The target is the tail assembly protein: MKVTTIKIPELSKKAYPVLTSNRNIMRMNKYQLAIVNKEAEIEGSEDFSDSIELNLFAVESTLSFIRSILDLDEETYELLLDVDANRTQEIAQKLTSYLMGMTDEDIKKMEESRDEDPKDQTSGNESTI

The starting minibinder is: SKEEEIERLKKLVEKLLEDPIVRPYKPIFDEMYERAKRLINSYPQLAGYLANQTENRMKLLAFWIKKNN

Predicted structure:
Amino acid sequence: MKVTTIKIPELSKKAYPVLTSNRNIMRMNKYQLAIVNKEAEIEGSEDFSDSIELNLFAVESTLSFIRSILDLDEETYELLLDVDANRTQEIAQKLTSYLMGMTDEDIKKMEESRDEDPKDQTSGNESTI
Amino acid sequence: SKEEEIERLKKLVEKLLEDPIVRPYKPIFDEMYERAKRLINSYPQLAGYLANQTENRMKLLAFWIKKNN
């Protein structure tokens, strides 16, 4: 049976398994719900400190989510802390996509719909890089 | 700008609704758009982040709809 994997060059050369287990689906849903609930908590306040609080919460929740899905040890998690925030958001989104059942082809099609219609291209069933 | 991010989300909803399988779910996408617009107006300094989060949620929902139909 083929297991979805993700490569994160910032952390390691290994391919991390992304298991679509009940546990990981629960982790994904809790992560997504926590962010949505935090946004709802601060909606309408317009206080700059609430924007800082949301950003801090989002960064911490995103890093914790990535660590939990990939089972990162403390040393590797320390490397993740130094990764660019936009990149960690991309990683978390890709993990979420895989846990939702998207293939690399599905993800690529979704990203391409944002740009001009691209020419047909072959996509693998694996994470590329 | 916040206006650019709000417009980007509006265009995304229009694009996703071009798929007839997705179109019956328009009210849900409209609600997501209006919620994002409110948040972006409240926190214009986070407009890029909020718009990206909303965009990702909309795309995942569209994927789920197409997969289950």

All structures and binding effects described here are computed predictions, not experimental measurements.

The first step, Y43R+F63K, gave a much lower predicted affinity than the starting design, which remained the parent. Binder Tyr43, in a loop, had rested against target Ile42, Glu46, Asp50 and Ser51, with hydrogen bonds to Ser45 and the Ile42 backbone. Binder Phe63, in helix 3, had covered target Gly101, Met102 and Asp106. The mutant could not be placed reliably on the target, so its contacts are unknown. Nearby acidic groups might seem to invite positive charges, but these probably could not make up for the loss of two aromatic rings.

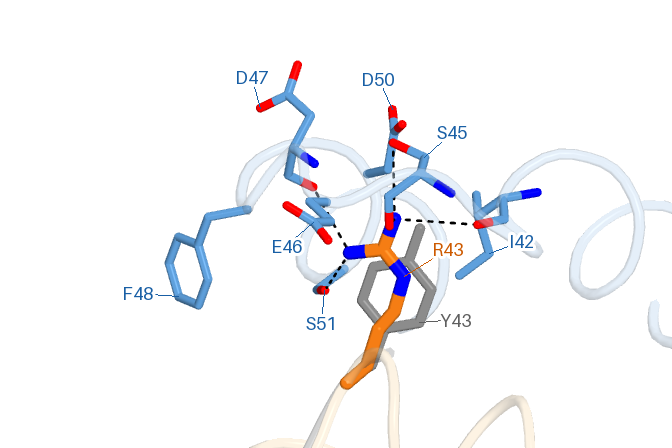
Y43R is shown with the old side chain in gray, the new one in orange, and target residues including Ile42, Glu46, Asp50 and Ser51 in blue. Each close-up shows one of several predicted models, with close polar atoms joined by dashes; only those that persist from model to model count as bonds in the text.

K59I, in helix 3, left predicted affinity about the same. The lysine had lain against target Met110 and hydrogen-bonded to its backbone, whereas isoleucine touched both Met110 and Arg114 without that bond. Extra packing may have offset the lost polar contact. The parent was kept.

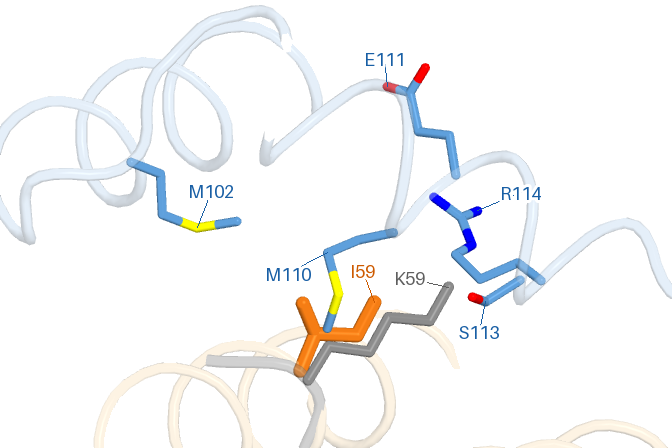
K59I is shown beside target Met110, Ser113 and Arg114.

L60V+K67G, both in helix 3, was computed to be strongly unfavorable and was dropped. Binder Leu60 had only grazed target Gln93, Thr96, Ser97, Met100 and Met102, and Lys67 had brushed Met100 and Gly101. Valine settled against Met100, while glycine made no lasting contact. These small changes do not explain so large a loss. Both new residues are poorer helix formers, so a less stable helix is one possibility.

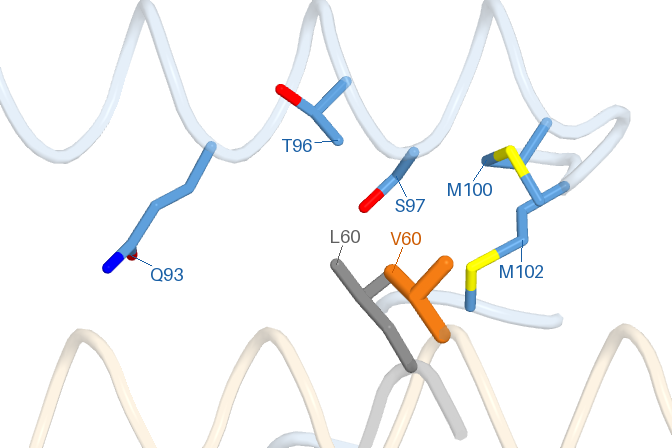
L60V is shown among target Gln93, Thr96, Ser97, Met100 and Met102.

With L39A, in helix 2, predicted affinity was lower, and the leucine stayed. It had leaned on target Glu39 and Glu43, which alanine no longer reached. Binder Arg35 also traded its bonds to target Glu39 and the Val36 backbone for a salt bridge to Glu43. Glutamate has a nonpolar stem beneath its charge, and covering those stems was probably useful.

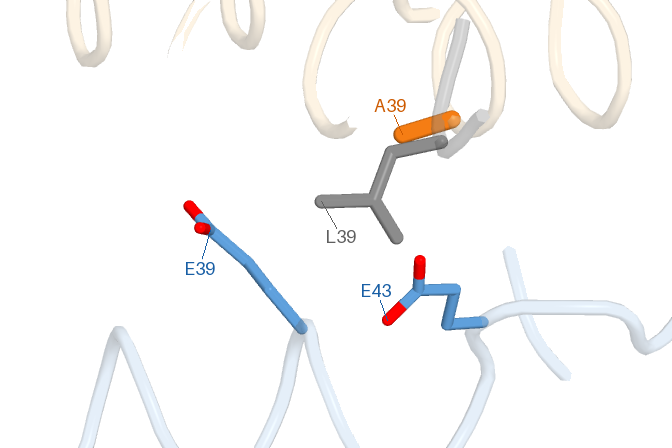
L39A is shown opposite target Glu39 and Glu43.

K59L+F63W was computed to be favorable, and this design became the parent. Leu59 gave up the lysine's backbone hydrogen bond but lay against target Met110 and Arg114. Trp63 retained the phenylalanine's contacts with target Gly101, Met102 and Asp106 and extended to Met100. Target Arg114 also gained a hydrogen bond from binder Asn56 and was no longer near the like charge of binder Arg8. Since the similar K59I had been neutral, the larger ring seems the likelier contributor, although neither mutation was tested alone.

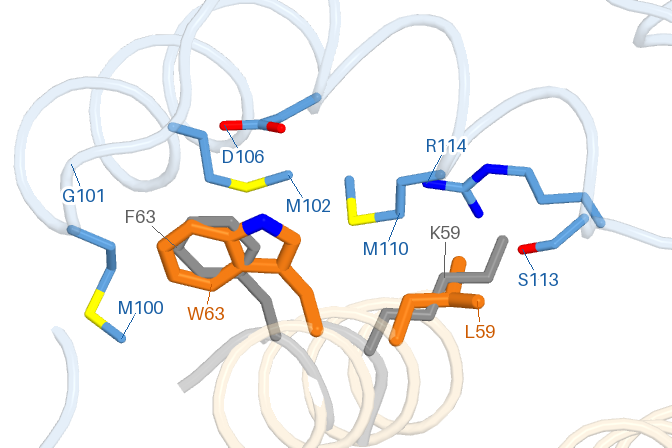
K59L+F63W is shown with target Met100, Gly101, Met102, Asp106, Met110 and Arg114.

The next step, K11E+Y49F, lowered predicted affinity relative to the new parent and was not retained. Binder Lys11, in helix 1, had made only glancing contact with target Asp115, and glutamate made none that persisted. In helix 3, Phe49 preserved the tyrosine's contacts with target Ala58 and Gln89 and added Leu54, while binder Leu50 met target Glu39. The added packing does not account for the result. Losing the hydroxyl or placing an acid near Asp115 could each have been costly.

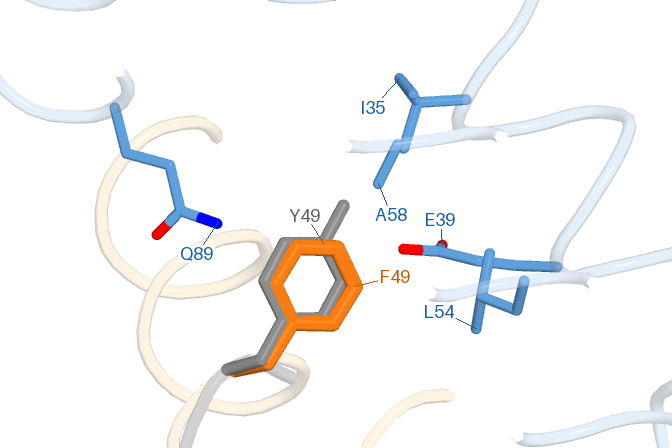
Y49F is shown near target Leu54, Ala58 and Gln89.

Y49M on its own was computed to be unfavorable, leaving the parent unchanged. Methionine touched target Leu54 in place of Ala58 and Gln89, and binder Leu46 picked up target Asn55. In this background, a flexible chain on Leu54 was apparently a poor exchange for a ring spanning the other two residues.

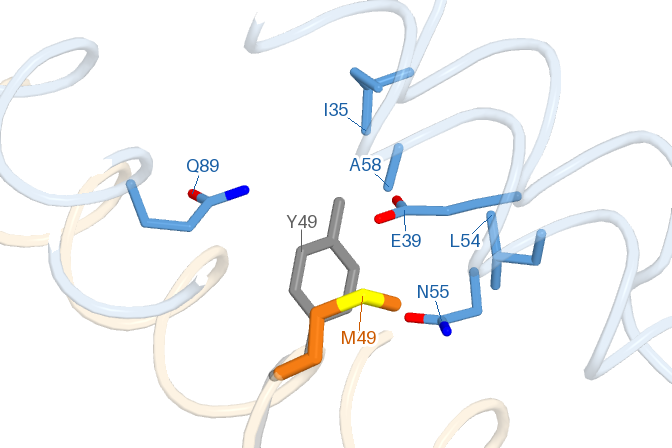
Y49M is shown with target Leu54, Asn55, Ala58 and Gln89.

R57H, in helix 3, had lower predicted affinity and was set aside. The arginine's salt bridge to target Glu39 gave way to a histidine hydrogen bond with target Gln32. Binder Gln53 bonded to Glu39 instead, among other small gains, but binder Arg35 and Tyr43 lost hydrogen bonds to the target. Shorter and mostly uncharged, histidine probably complemented this acidic site less well.

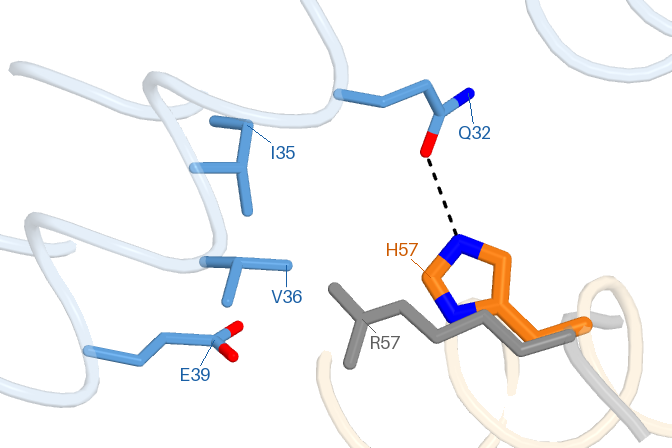
R57H is shown beside target Gln32, Ile35, Val36 and Glu39.

For E4D+N56T the computed effect was unfavorable, and neither mutation was carried forward. Binder position 4, in helix 1, stayed clear of the target with either acid. Asn56, in helix 3, had hydrogen-bonded to target Gln93 and Arg114, whereas threonine held only Gln93. Binder Tyr43 also lost its bond to target Ser45. The missing link to Arg114, or a beta-branched residue within the helix, could explain the decline, though E4D cannot be excluded.

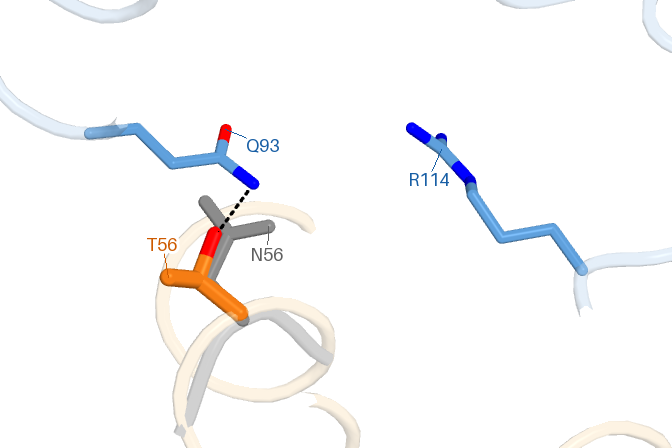
N56T is shown with target Gln93 and Arg114.

Y49V+L50K brought a large drop in predicted affinity, so the parent stood. Valine lost the tyrosine's hold on target Ala58 and Gln89 and found no replacement. Its helix 3 neighbor Leu50 had only skimmed target Glu39 and Leu54, and Lys50 formed a salt bridge to Glu39, but binder Arg35 lost its own bridge to that residue. The design may therefore have merely swapped one ion pair for another while surrendering aromatic packing.

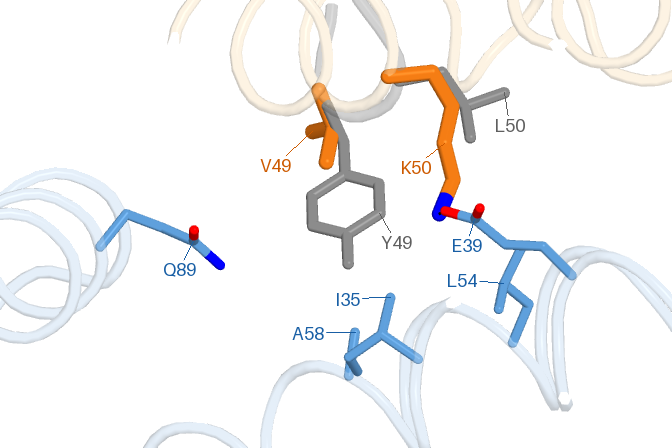
Y49V+L50K is shown against target Glu39, Leu54, Ala58 and Gln89.

L59R was computed to be roughly neutral, and leucine was retained. Arginine lay along target Met110 and Arg114 as leucine had, adding a hydrogen bond to Ser113 but bringing its charge close to that of Arg114. Those effects may have cancelled. Together with K59I, this suggested that position 59 accepts varied side chains with enough aliphatic surface to meet Met110.

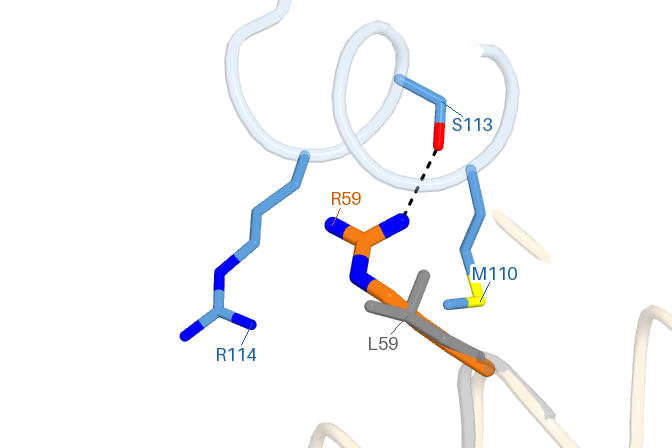
L59R is shown alongside target Met110, Ser113 and Arg114.

After W63T, predicted affinity was far lower, and the mutation was discarded. Tryptophan had spread across target Met100, Gly101, Met102 and Asp106, but threonine reached only Met102. The binder shifted on the target, with contacts rearranging as far away as its loop. A broad ring at position 63 thus appeared to anchor this end of the interface.

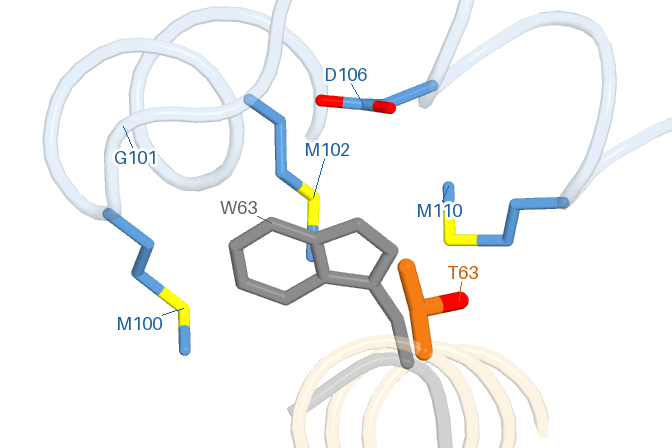
W63T is shown with target Met100, Gly101, Met102 and Asp106.

Y43H raised predicted affinity and was carried into the parent. Histidine kept the contacts with target Ile42 and Glu46 and the hydrogen bond to the Ile42 backbone, and it now bonded to Ser51 and the Ser45 backbone, though packing against Asp50 was lost. Binder Arg35 gained a salt bridge to target Glu43. A compact ring with two nitrogens probably suited the polar groups around this target loop better than tyrosine did.

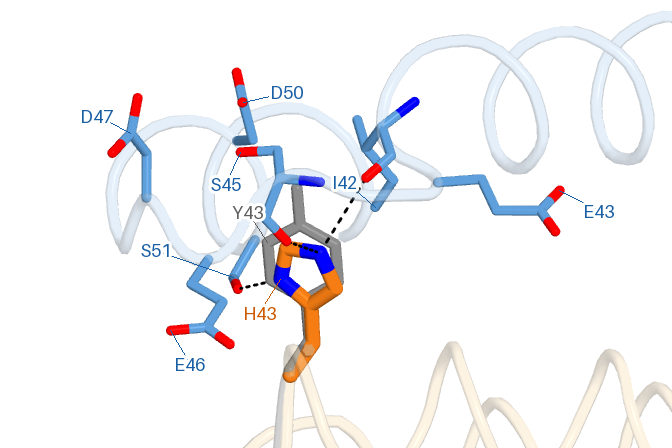
Y43H is shown among target Ile42, Ser45, Glu46, Asp50 and Ser51.

Made on that parent, Y49R was computed to be unfavorable and was not kept. Arginine still touched target Ala58 and hydrogen-bonded to Asn55, but it lost Gln89. Elsewhere, binder His43 moved its packing from target Glu46 to Ser51, and binder Lys15 met target Glu116. The new hydrogen bond may not have repaid the cost of confining a flexible, charged side chain without a salt bridge.

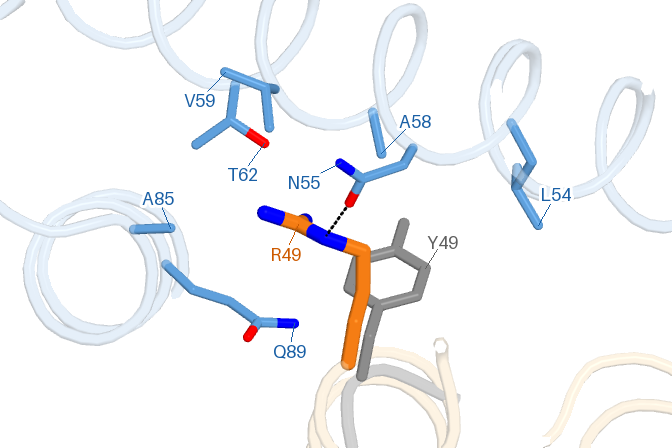
Y49R is shown near target Asn55, Ala58 and Gln89.

N56F gave a higher predicted affinity and became part of the parent. Phenylalanine could not make the asparagine's hydrogen bonds to target Gln93 and Arg114, but it covered Thr96 and Met110 as well as Gln93. Neighbors on the binder took over the polar work, with Asn52 bonding to Gln93 and, through its backbone, to Arg114, and Gln53 bonding to Gln93. Unlike threonine, the ring seems to have added substantial buried surface while both polar target residues still found partners.

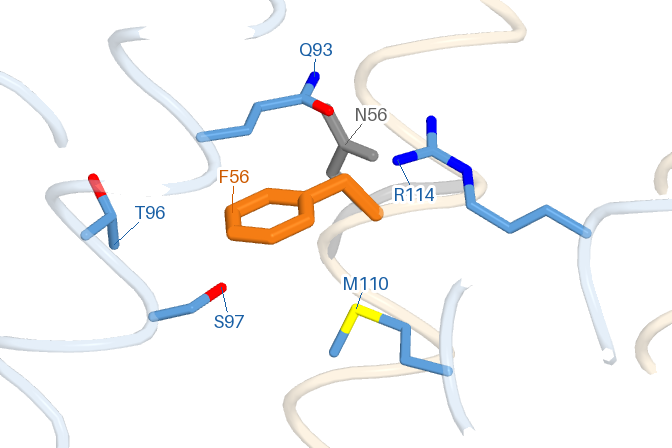
N56F is shown with target Gln93, Thr96, Met110 and Arg114.

S42R+Q45V made no appreciable difference to predicted affinity, and the parent was unchanged. Binder Ser42, at the end of helix 2, had been at the fringe of the interface, whereas arginine reached target Glu46 and bonded to the Glu43 backbone. In the binder loop, Val45 kept the glutamine's contact with target Phe48 but lost both packing and a hydrogen bond with Ser51. A gain at one position may have balanced a loss at the other.

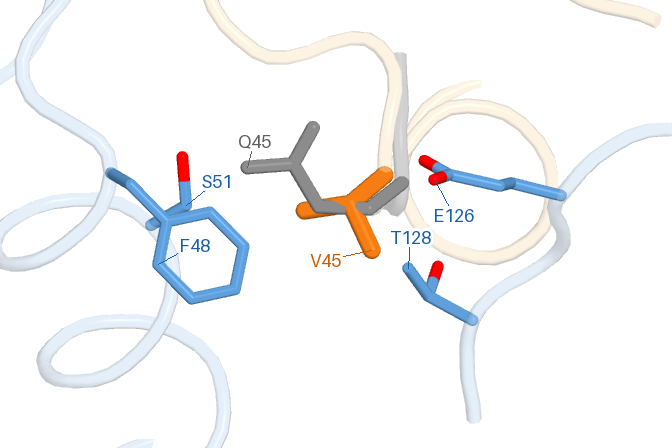
Q45V is shown beside target Phe48 and Ser51.

Y49M, repeated on the parent that now carried His43 and Phe56, was computed to be about neutral, and tyrosine stayed. Methionine contacted target Leu54 and Ala58, while the tyrosine had been left with only Ala58, having lost Gln89 when Phe56 arrived. With less to give up, and with Ala58 preserved this time, the mutation plausibly cost less than before. A result at one position can depend on the rest of the binder.

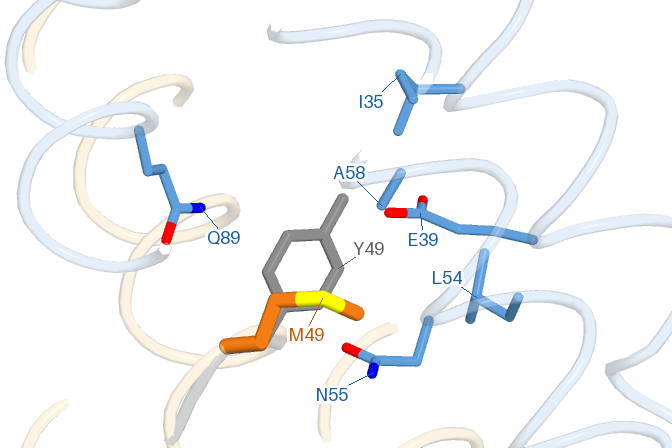
Y49M is shown among target Leu54, Asn55, Ala58 and Gln89.

The best design overall carried Y43H+N56F+K59L+F63W, with a confidently modelled interface and a much higher predicted affinity than the start. Its sequence is: SKEEEIERLKKLVEKLLEDPIVRPYKPIFDEMYERAKRLINSHPQLAGYLANQTEFRMLLLAWWIKKNN

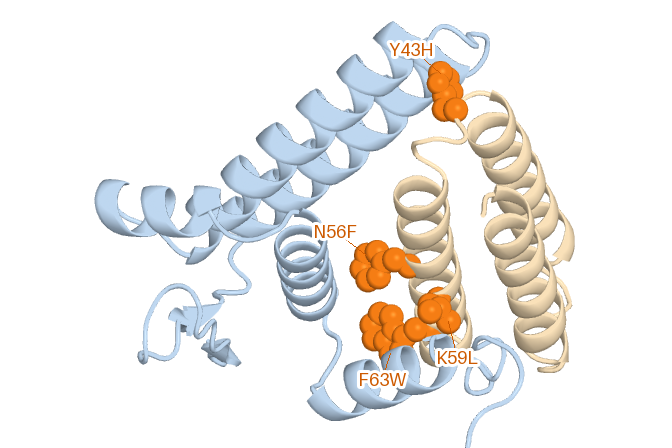
The whole final complex is shown with the target in pale blue, the binder in pale orange, and the side chains that differ from the start as orange spheres.

Taken together, the predictions favor a binder that lays large nonpolar side chains from helix 3 over the target's methionine-rich surface. That means a broad aromatic, tryptophan here, at position 63 over target Met100 to Met102 and Asp106, and phenylalanine at 56 against Gln93, Thr96 and Met110, with binder Asn52 and Gln53 supplying hydrogen bonds nearby. Position 59 is tolerant, accepting either aliphatic or long basic side chains. At the target's acidic region, the predictions favor a small hydrogen-bonding ring at binder position 43, leucine at 39 against target Glu43, and arginine at 57 paired with target Glu39. Binder Arg35 and Arg38 also bridged to Glu43 in the final model, though neither was varied. Nothing tried at binder position 49 surpassed tyrosine, and methionine matched it only in the later background.

The predictions argue against shrinking binder residue 63 or 39, replacing Arg57 with histidine, or putting arginine at 49. Basic residues at both 43 and 63, valine at 60 with glycine at 67, and valine at 49 with lysine at 50 were all computed to be strongly unfavorable, although those warnings apply to the pairs and cannot be assigned to single mutations.